A binder for this site has to cover exposed hydrocarbon while also satisfying the charged side chains and bare backbone around it, since burying a polar group without a partner is costly. The target is an actinomycete NimA-like FMN-containing flavoprotein, annotated as a nitroimidazole reductase of the pyridoxamine 5'-phosphate oxidase superfamily.

Target sequence: MQERTDLVEMDRAECFRLLGGLRVGRMVFTDRTVPMVHPVNFSLAGEDVILRTSGGGKLAAAMSHGTVAFEADDFDADTHAGWSVVIVGHAEIVNDIDELVALADPARRPWAPGRTAHVIRIRSEQVTGRRLGAASPSTDPAPEATPSVDPGSEEDRPPYCTDSA

The starting binder has 70 residues: NNERSESEREEIEHEKIRYKLKKQIIKKLKEALEEEKKAREEGDEEEVEKMFIEIERMMIVFQELMDEVV

Modelled complex:
Amino acid sequence: MQERTDLVEMDRAECFRLLGGLRVGRMVFTDRTVPMVHPVNFSLAGEDVILRTSGGGKLAAAMSHGTVAFEADDFDADTHAGWSVVIVGHAEIVNDIDELVALADPARRPWAPGRTAHVIRIRSEQVTGRRLGAASPSTDPAPEATPSVDPGSEEDRPPYCTDSA
Amino acid sequence: NNERSESEREEIEHEKIRYKLKKQIIKKLKEALEEEKKAREEGDEEEVEKMFIEIERMMIVFQELMDEVV
């Protein structure tokens, strides 16, 4: 018996539901032509992605220049089943006091002492979510398998690979 | 030199924004504390609990604005 493996595009609501169950993702931005990828702790405010940087004002400014991407995923290393969500949107530093108060979350303490804290909001303009794995049992003919193999994901860098030089 | 002047102007403006935010959060805290006191005096326990949560959020923002590496 051949089970069908589907690659399913998720709608926007499902993407944010799944994101709400995670606390870590990756921010992708450009610092003067250099592509940067930073693991970040995040939360959601509606459909906006909320970050708090502890890397100082220059890092916050680099993260807040225009269009950025945010990615989070949850894959099982053995079955390769799981999901991923990519958000492309506009990032900016939050400078409105009412928004800052509304975005504060007492459950996210403590922050690292002595670091500048800036709140960055990504407005989710484009949301792409995909689920890989068995979606449901099926008696139909087997669909084309969609492997999740990514030839570019085998970077030779250790997990502690530097964030910048 | 025009780039440096523009960058300095942007930095000064950003510091003005943060200074204004500091003043705003202090004002919000003062107002919220007065509202909590009034609610307590009136025996409105539900309102007191709501104000306590809001004040906690304001204190987080206050700390974030005051915790700068200088």

Its two helices meet a short target helix carrying I97, L100 and V101, along with the neighbouring loops. All structures here are computer models, and the effects on binding are predictions drawn from them, not measurements. Each round mutates the parent, the best design so far. Mutated residues always belong to the binder, and the residues they contact belong to the target.

## Round 1

E64->L replaces a helix 2 glutamate that forms a salt bridge with target R52 and lies against A117. In the tail, D67->Y changes a residue grazing R115, T116 and A117, and V69->D one with no lasting contact.

Predicted affinity is essentially unchanged, so the parent stays. L64 rests against R52 and A117, Y67 makes a backbone hydrogen bond to T116, and D69 brushes G114 and R115. Binder H14 also reaches target I93. These gains may simply offset the lost salt bridge.

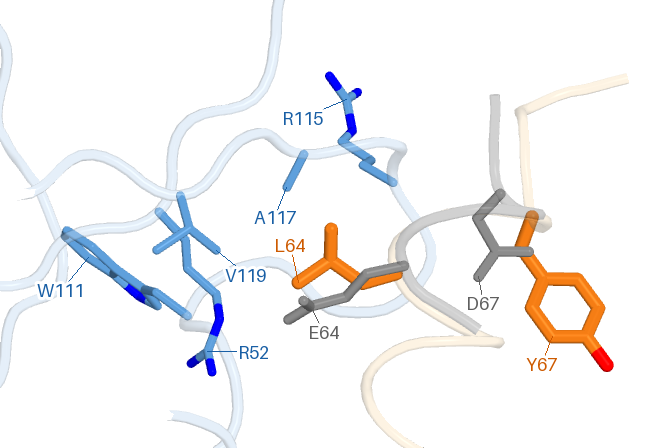
E64->L and D67->Y near target R52, R115 and A117, with old side chains gray, new ones orange and target residues blue. Here and below, any dashes link polar atoms that lie close in one sampled model; a bond that most other predictions lack is treated as absent in the text.

## Round 2

M58->E and V61->F alter the helix 2 residues covering target V101 and, for V61, L100. Q63->R and E68->H change positions without a regular partner.

The variant scores far below the parent and cannot be placed reliably on the target. A charge against V101 or a bulky ring at 61 could each disrupt this nonpolar contact.

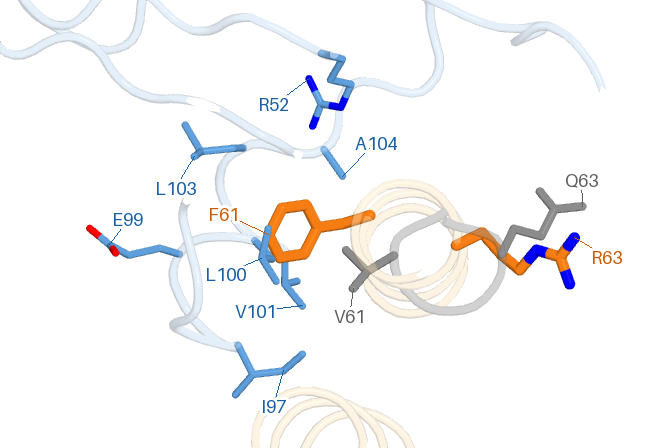
Q63->R and V61->F laid onto the parent's pose, near target R52, L100 and V101.

## Round 3

I17->R changes a helix 1 residue lying against target N95, V61->I enlarges the contact with L100 and V101, and E68->G removes a free tail side chain.

Predicted affinity falls sharply, with no dependable binding geometry. Isoleucine adds only one carbon, so either position 61 has little room or another change, perhaps the new charge at 17, is responsible.

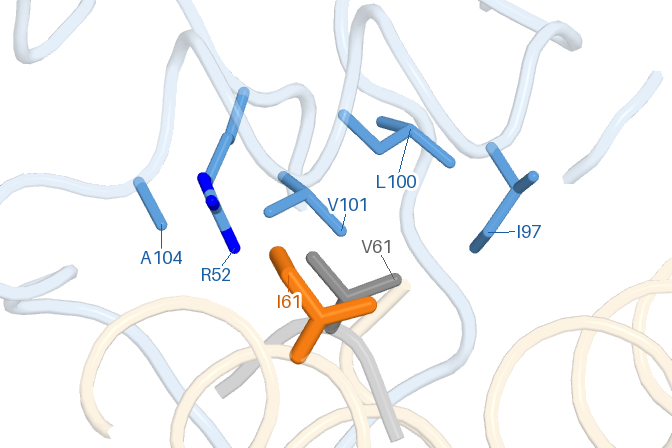
V61->I beside target I97, L100 and V101.

## Round 4

L21->F changes the leucine nestled among target N95, I97 and L100. E54->D shortens a side chain skimming V101, and I60->V trims the contact with A104 and P106.

This design scores well below the parent, and its placement is uncertain. A rigid ring may not fit the leucine's niche, while valine may fall short of the target loop.

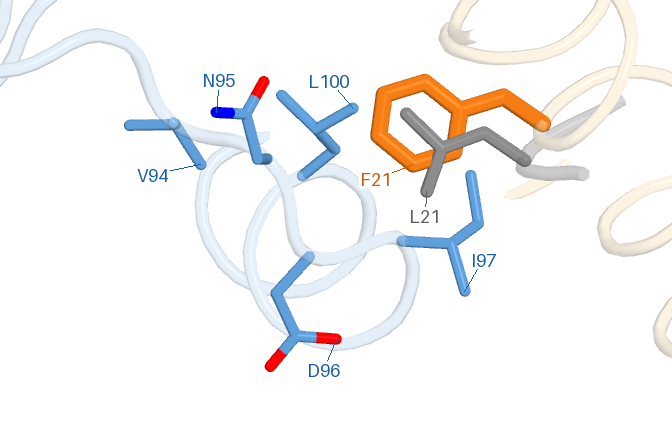
L21->F among target N95, I97 and L100.

## Round 5

K28->S removes a lysine that lies along target I97 and pairs with D98. E56->D shortens a residue just reaching R109, and R57->H replaces the arginine that hydrogen-bonds to the backbone of A102 and A104.

The result is a much lower predicted affinity and no trustworthy model of the complex. Serine and histidine probably lack the reach to maintain those polar links.

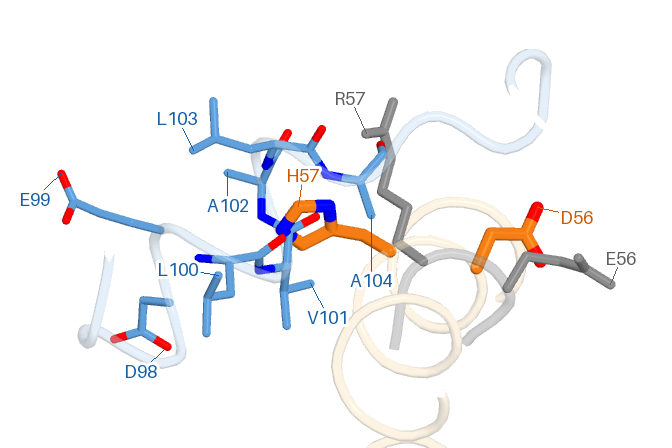
E56->D and R57->H laid onto the parent's pose, near target A102 and A104.

## Round 6

E64->L again gives up the salt bridge to target R52, now alongside Y19->A, E68->D and V69->D, all at positions with no consistent contact.

The variant scores above the parent and replaces it, carrying all four mutations forward. L64 lies against R52 and A117, D68 grazes R115 and T116, and D69 grazes R115. A19 stays clear of the target, and binder R57 loses its bond to A102.

The acidic tail may suit the positive R115, but the contacts do not clearly explain the gain. E64->L and V69->D were also in round 1, so the difference lies with A19, D68, keeping D67, or their combination.

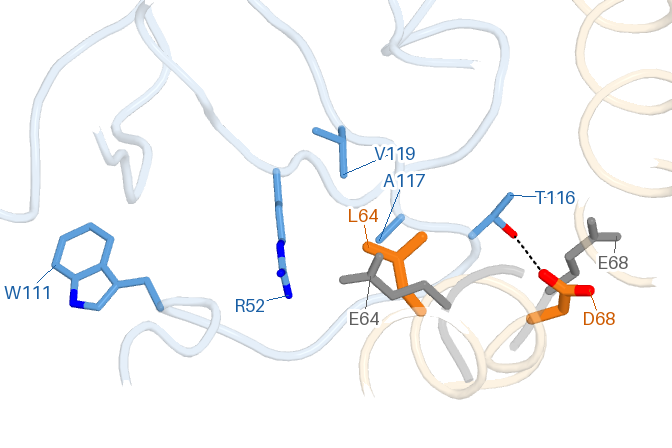
E64->L and E68->D near target R52, T116 and A117.

## Round 7

K28->I removes the charge paired with target D98, and V61->E puts one against L100 and V101. E54->L and D68->E change light contacts with V101 and with R115 and T116, respectively.

Predicted affinity is far lower than the new parent's, and no convincing pose emerges. Burying a carboxylate against hydrocarbon is a likely cost, as is losing the salt bridge.

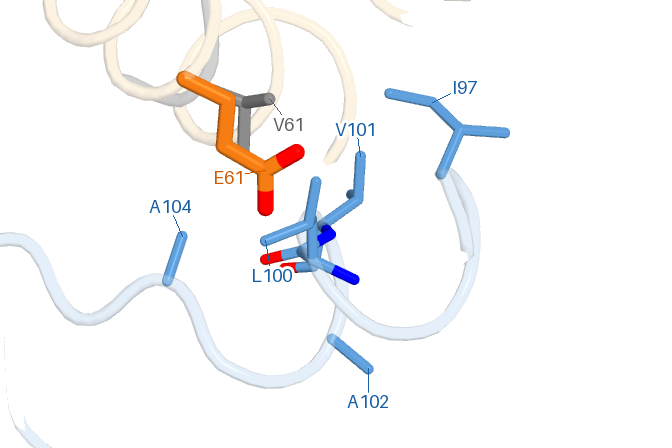
V61->E laid onto the parent's pose, facing target L100 and V101.

## Round 8

Q24->M changes a residue alongside target I97, I60->F one resting on A104 and P106, and D68->H an acid at the edge of R115 and T116.

The design scores far below its parent, with its position on the target unresolved. Phenylalanine may be the wrong shape for the loop, though the other mutations could contribute.

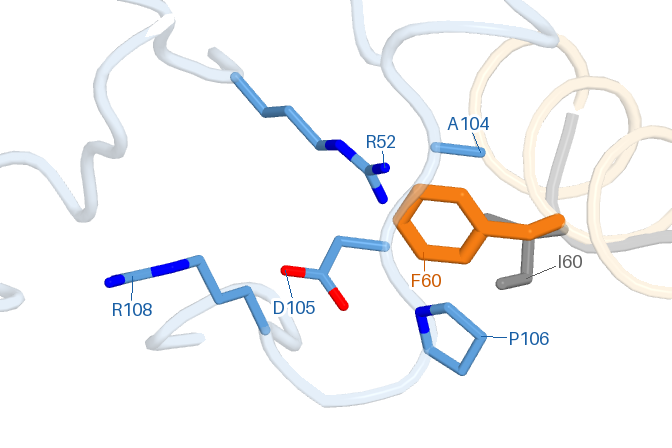
I60->F laid onto the parent's pose, beside target A104 and P106.

## Round 9

R18->P replaces an arginine that lies against target T116 and hydrogen-bonds to the A117 backbone. I25->L reshapes a contact with I97, L64->K changes the leucine against R52 and A117, and E8->D shortens a residue with no partner.

A steep drop in predicted affinity follows, and the binder has no well-defined placement. Proline removes the hydrogen bond and probably distorts helix 1, while lysine would bring positive charge next to R52.

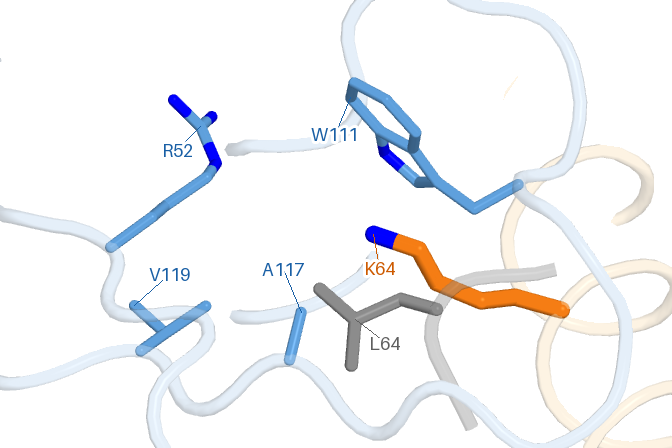
L64->K near target R52, W111 and A117.

## Round 10

I25->M changes a contact with target I97, and E56->L a glutamate that now leans on P106. I60->L and V61->L reshape the contacts with A104 and P106 and with L100 and V101, respectively.

The variant scores much lower and yields no reliable complex. Every new side chain is hydrophobic, which suggests that shape matters here as well as greasiness.

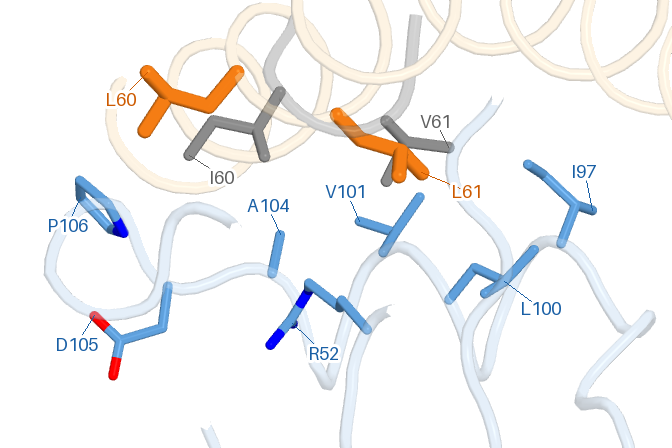
V61->L and I60->L near target L100, V101, A104 and P106.

## Round 11

Q24->D and E56->K change residues against target I97 and P106, respectively. L65->H replaces a leucine brushing I97, and D67->S an aspartate skimming G114, R115 and T116.

Predicted affinity is much lower, although the binder still docks. D24 and K56 keep their partners, H65 of the binder grazes L100, and S67 grazes G114 and R115. Binder R18 loses its hydrogen bond to A117. That loss and a carboxylate beside I97 are plausible costs.

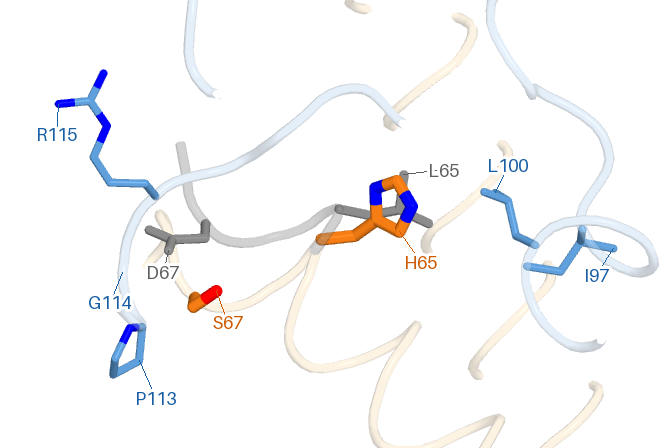
D67->S and L65->H near target I97, L100, G114 and R115.

## Round 12

R18->E reverses the charge of the residue bonded to the target's A117 backbone. I60->R and L64->H put polar groups where hydrocarbon meets A104, P106, R52 and A117, and D68->E lengthens an acid near R115.

This variant scores far beneath the parent, without a credible pose. Glutamate cannot donate arginine's hydrogen bond, and two nonpolar contacts are probably compromised too.

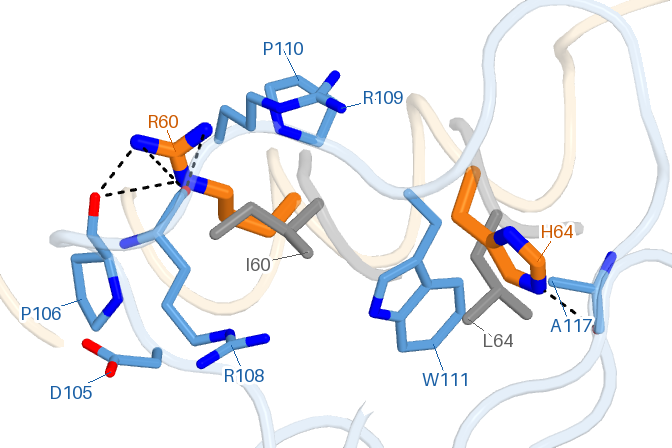
I60->R and L64->H near target P106, W111 and A117.

## Round 13

S7->E changes a residue just reaching target K58, and H14->R one loosely contacting target G57, A61 and I93. R57->Y replaces the binder arginine bonded to the A104 backbone.

Predicted affinity drops a long way, and the docking becomes uncertain. Tyrosine is unlikely to reproduce arginine's bonding geometry, and a charge at 14 may suit its largely nonpolar surroundings poorly.

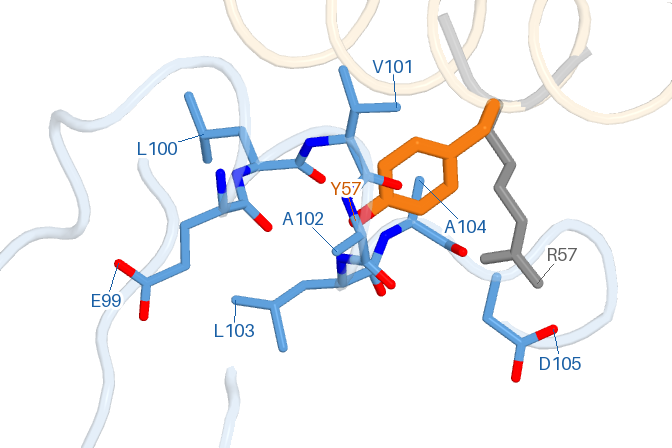
R57->Y laid onto the parent's pose, near target A102 and A104.

## Round 14

K28->F replaces the lysine against target I97 and D98, I60->F the isoleucine on A104 and P106, and D69->Q an acid grazing R115.

The design scores far below the parent and finds no settled position. Like serine and isoleucine, phenylalanine at 28 cannot pair with D98, which may matter, though I60->F also appeared in the loss of round 8.

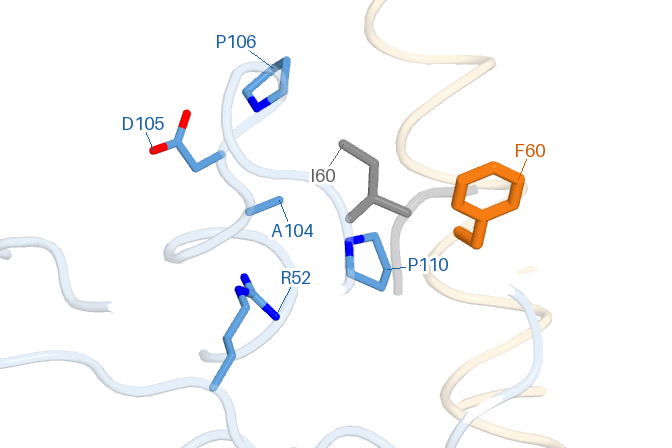
I60->F beside target A104, P106 and P110.

## Round 15

I60->V shrinks the contact with target A104 and P106, and L64->Q makes the one with R52 and A117 polar. L65->F and D67->Q change marginal contacts with I97 and the G114–T116 stretch, respectively.

Predicted affinity is far lower. The binder shifts, and none of the four new residues holds a contact. Binder R18, L21 and R57 also lose their packing against T116, I97 and A104, respectively, suggesting that the end of helix 2 helps position the whole interface.

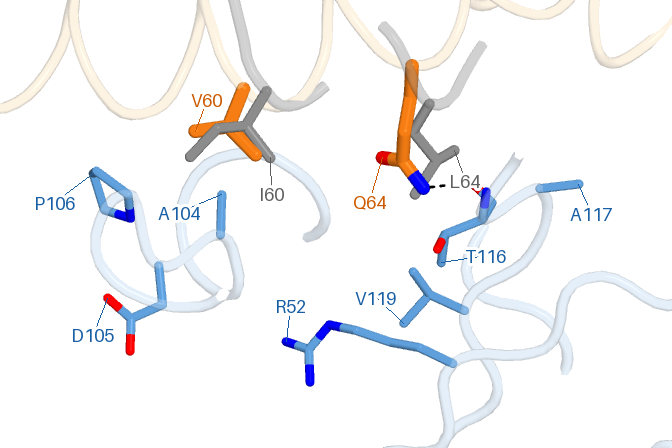
I60->V and L64->Q near target R52, A104, P106 and A117.

## Round 16

R18->P and R57->Q replace both arginines that bond to target backbone, at A117 and A104. H14->R changes the loose contact with target G57, A61 and I93, and L64->K the leucine against R52 and A117.

The variant scores much below the parent, and no pose can be trusted. Losing both arginines is a likely cause, but the other two mutations have also appeared in large losses.

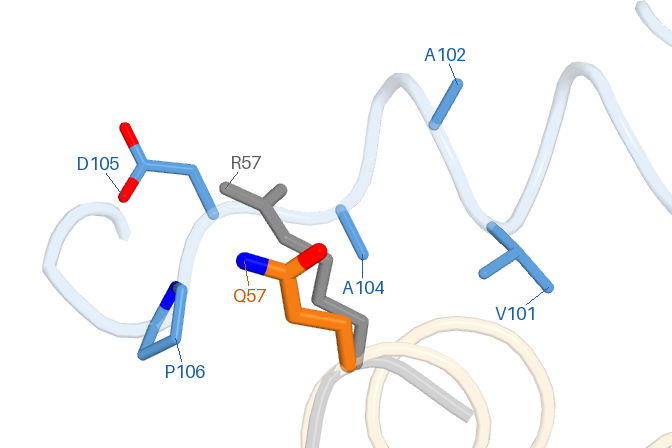
R57->Q laid onto the parent's pose, near target A104 and P106.

## Round 17

Three consecutive binder residues change. E56->G removes the side chain against target P106, R57->K replaces the donor to A104, and M58->Q makes the contact with V101 polar.

Predicted affinity is again far lower, with no secure placement. Lysine keeps the charge but lacks arginine's flat, multiple-donor head, and glycine may loosen the helix.

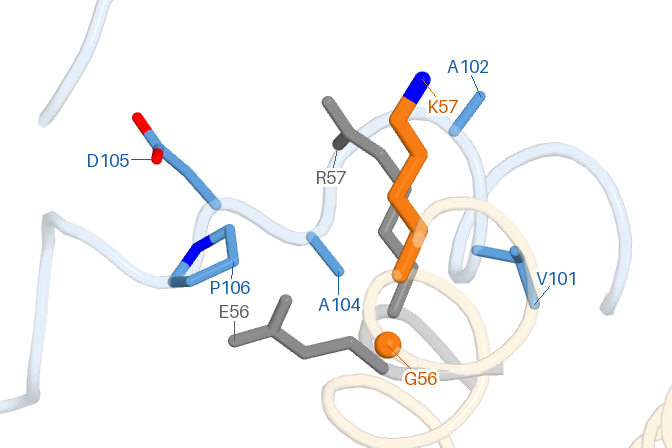
R57->K and E56->G laid onto the parent's pose, near target A104 and P106.

## Round 18

On helix 1, E11->L replaces a glutamate lying along target K58, and H14->M the histidine only just meeting target G57, A61 and I93. E36->W changes a residue outside the interface.

The variant scores above the parent, and all three mutations are kept. L11 covers target G57 and K58, M14 fits against target G57, A61 and I93, and binder E10 gains a hydrogen bond to target H65. W36 makes no lasting contact.

The likely benefit is a wider nonpolar interface. Glycine and alanine leave room for a flexible, uncharged methionine, and leucine can use the hydrocarbon stem of K58. No mutation was tested alone, so the credit cannot be divided.

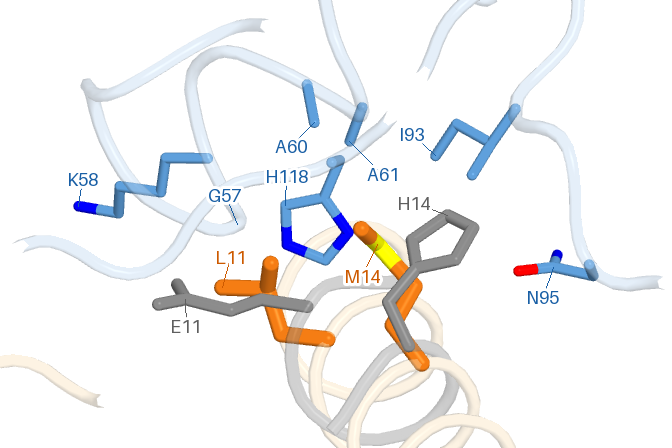
H14->M and E11->L near target G57, K58, A61 and I93.

## What this target wants

The best design comes from round 18, includes the round 6 mutations, and scores far above the start with a confidently modelled interface: NNERSESERELIEMEKIRAKLKKQIIKKLKEALEEWKKAREEGDEEEVEKMFIEIERMMIVFQLLMDDDV

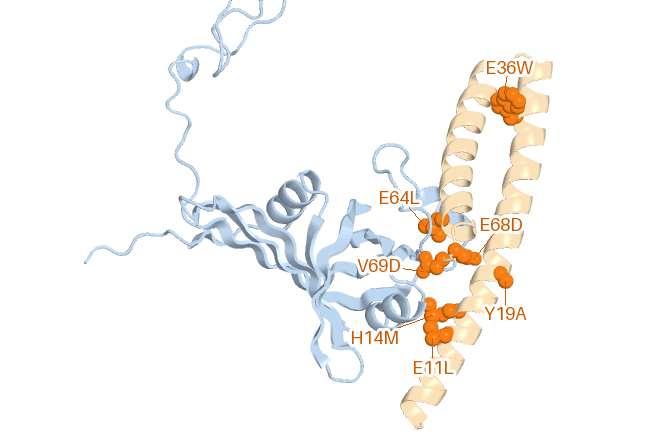
The final complex, with the target pale blue, the binder pale orange and side chains that differ from the start as orange spheres.

The predictions favor a closely fitted aliphatic centre. Binder L21 and I25 meet target I97, flanked by I17 at N95 and Q24 at I97, while M58 and V61 cover V101, and I60 rests on A104 and P106. Nonpolar side chains also appear to suit the edges, with L11 and M14 on the target patch at G57, and L64 now against W111.

Around this, the predictions favor long basic side chains, with binder R18 and R57 bonding to the backbone of target A117 and A104, and K28 pairing with D98. Binder E10 bonds to target H65, and the acidic tail meets R115 through D69.

They disfavor replacing those basic residues, putting charges or rings in the centre, and placing proline or glycine within the helices. Even variants with conservative swaps at binder positions 25, 60 and 61 score far lower. Because mutations always came in groups, these are patterns across designs, and no single substitution is proven responsible.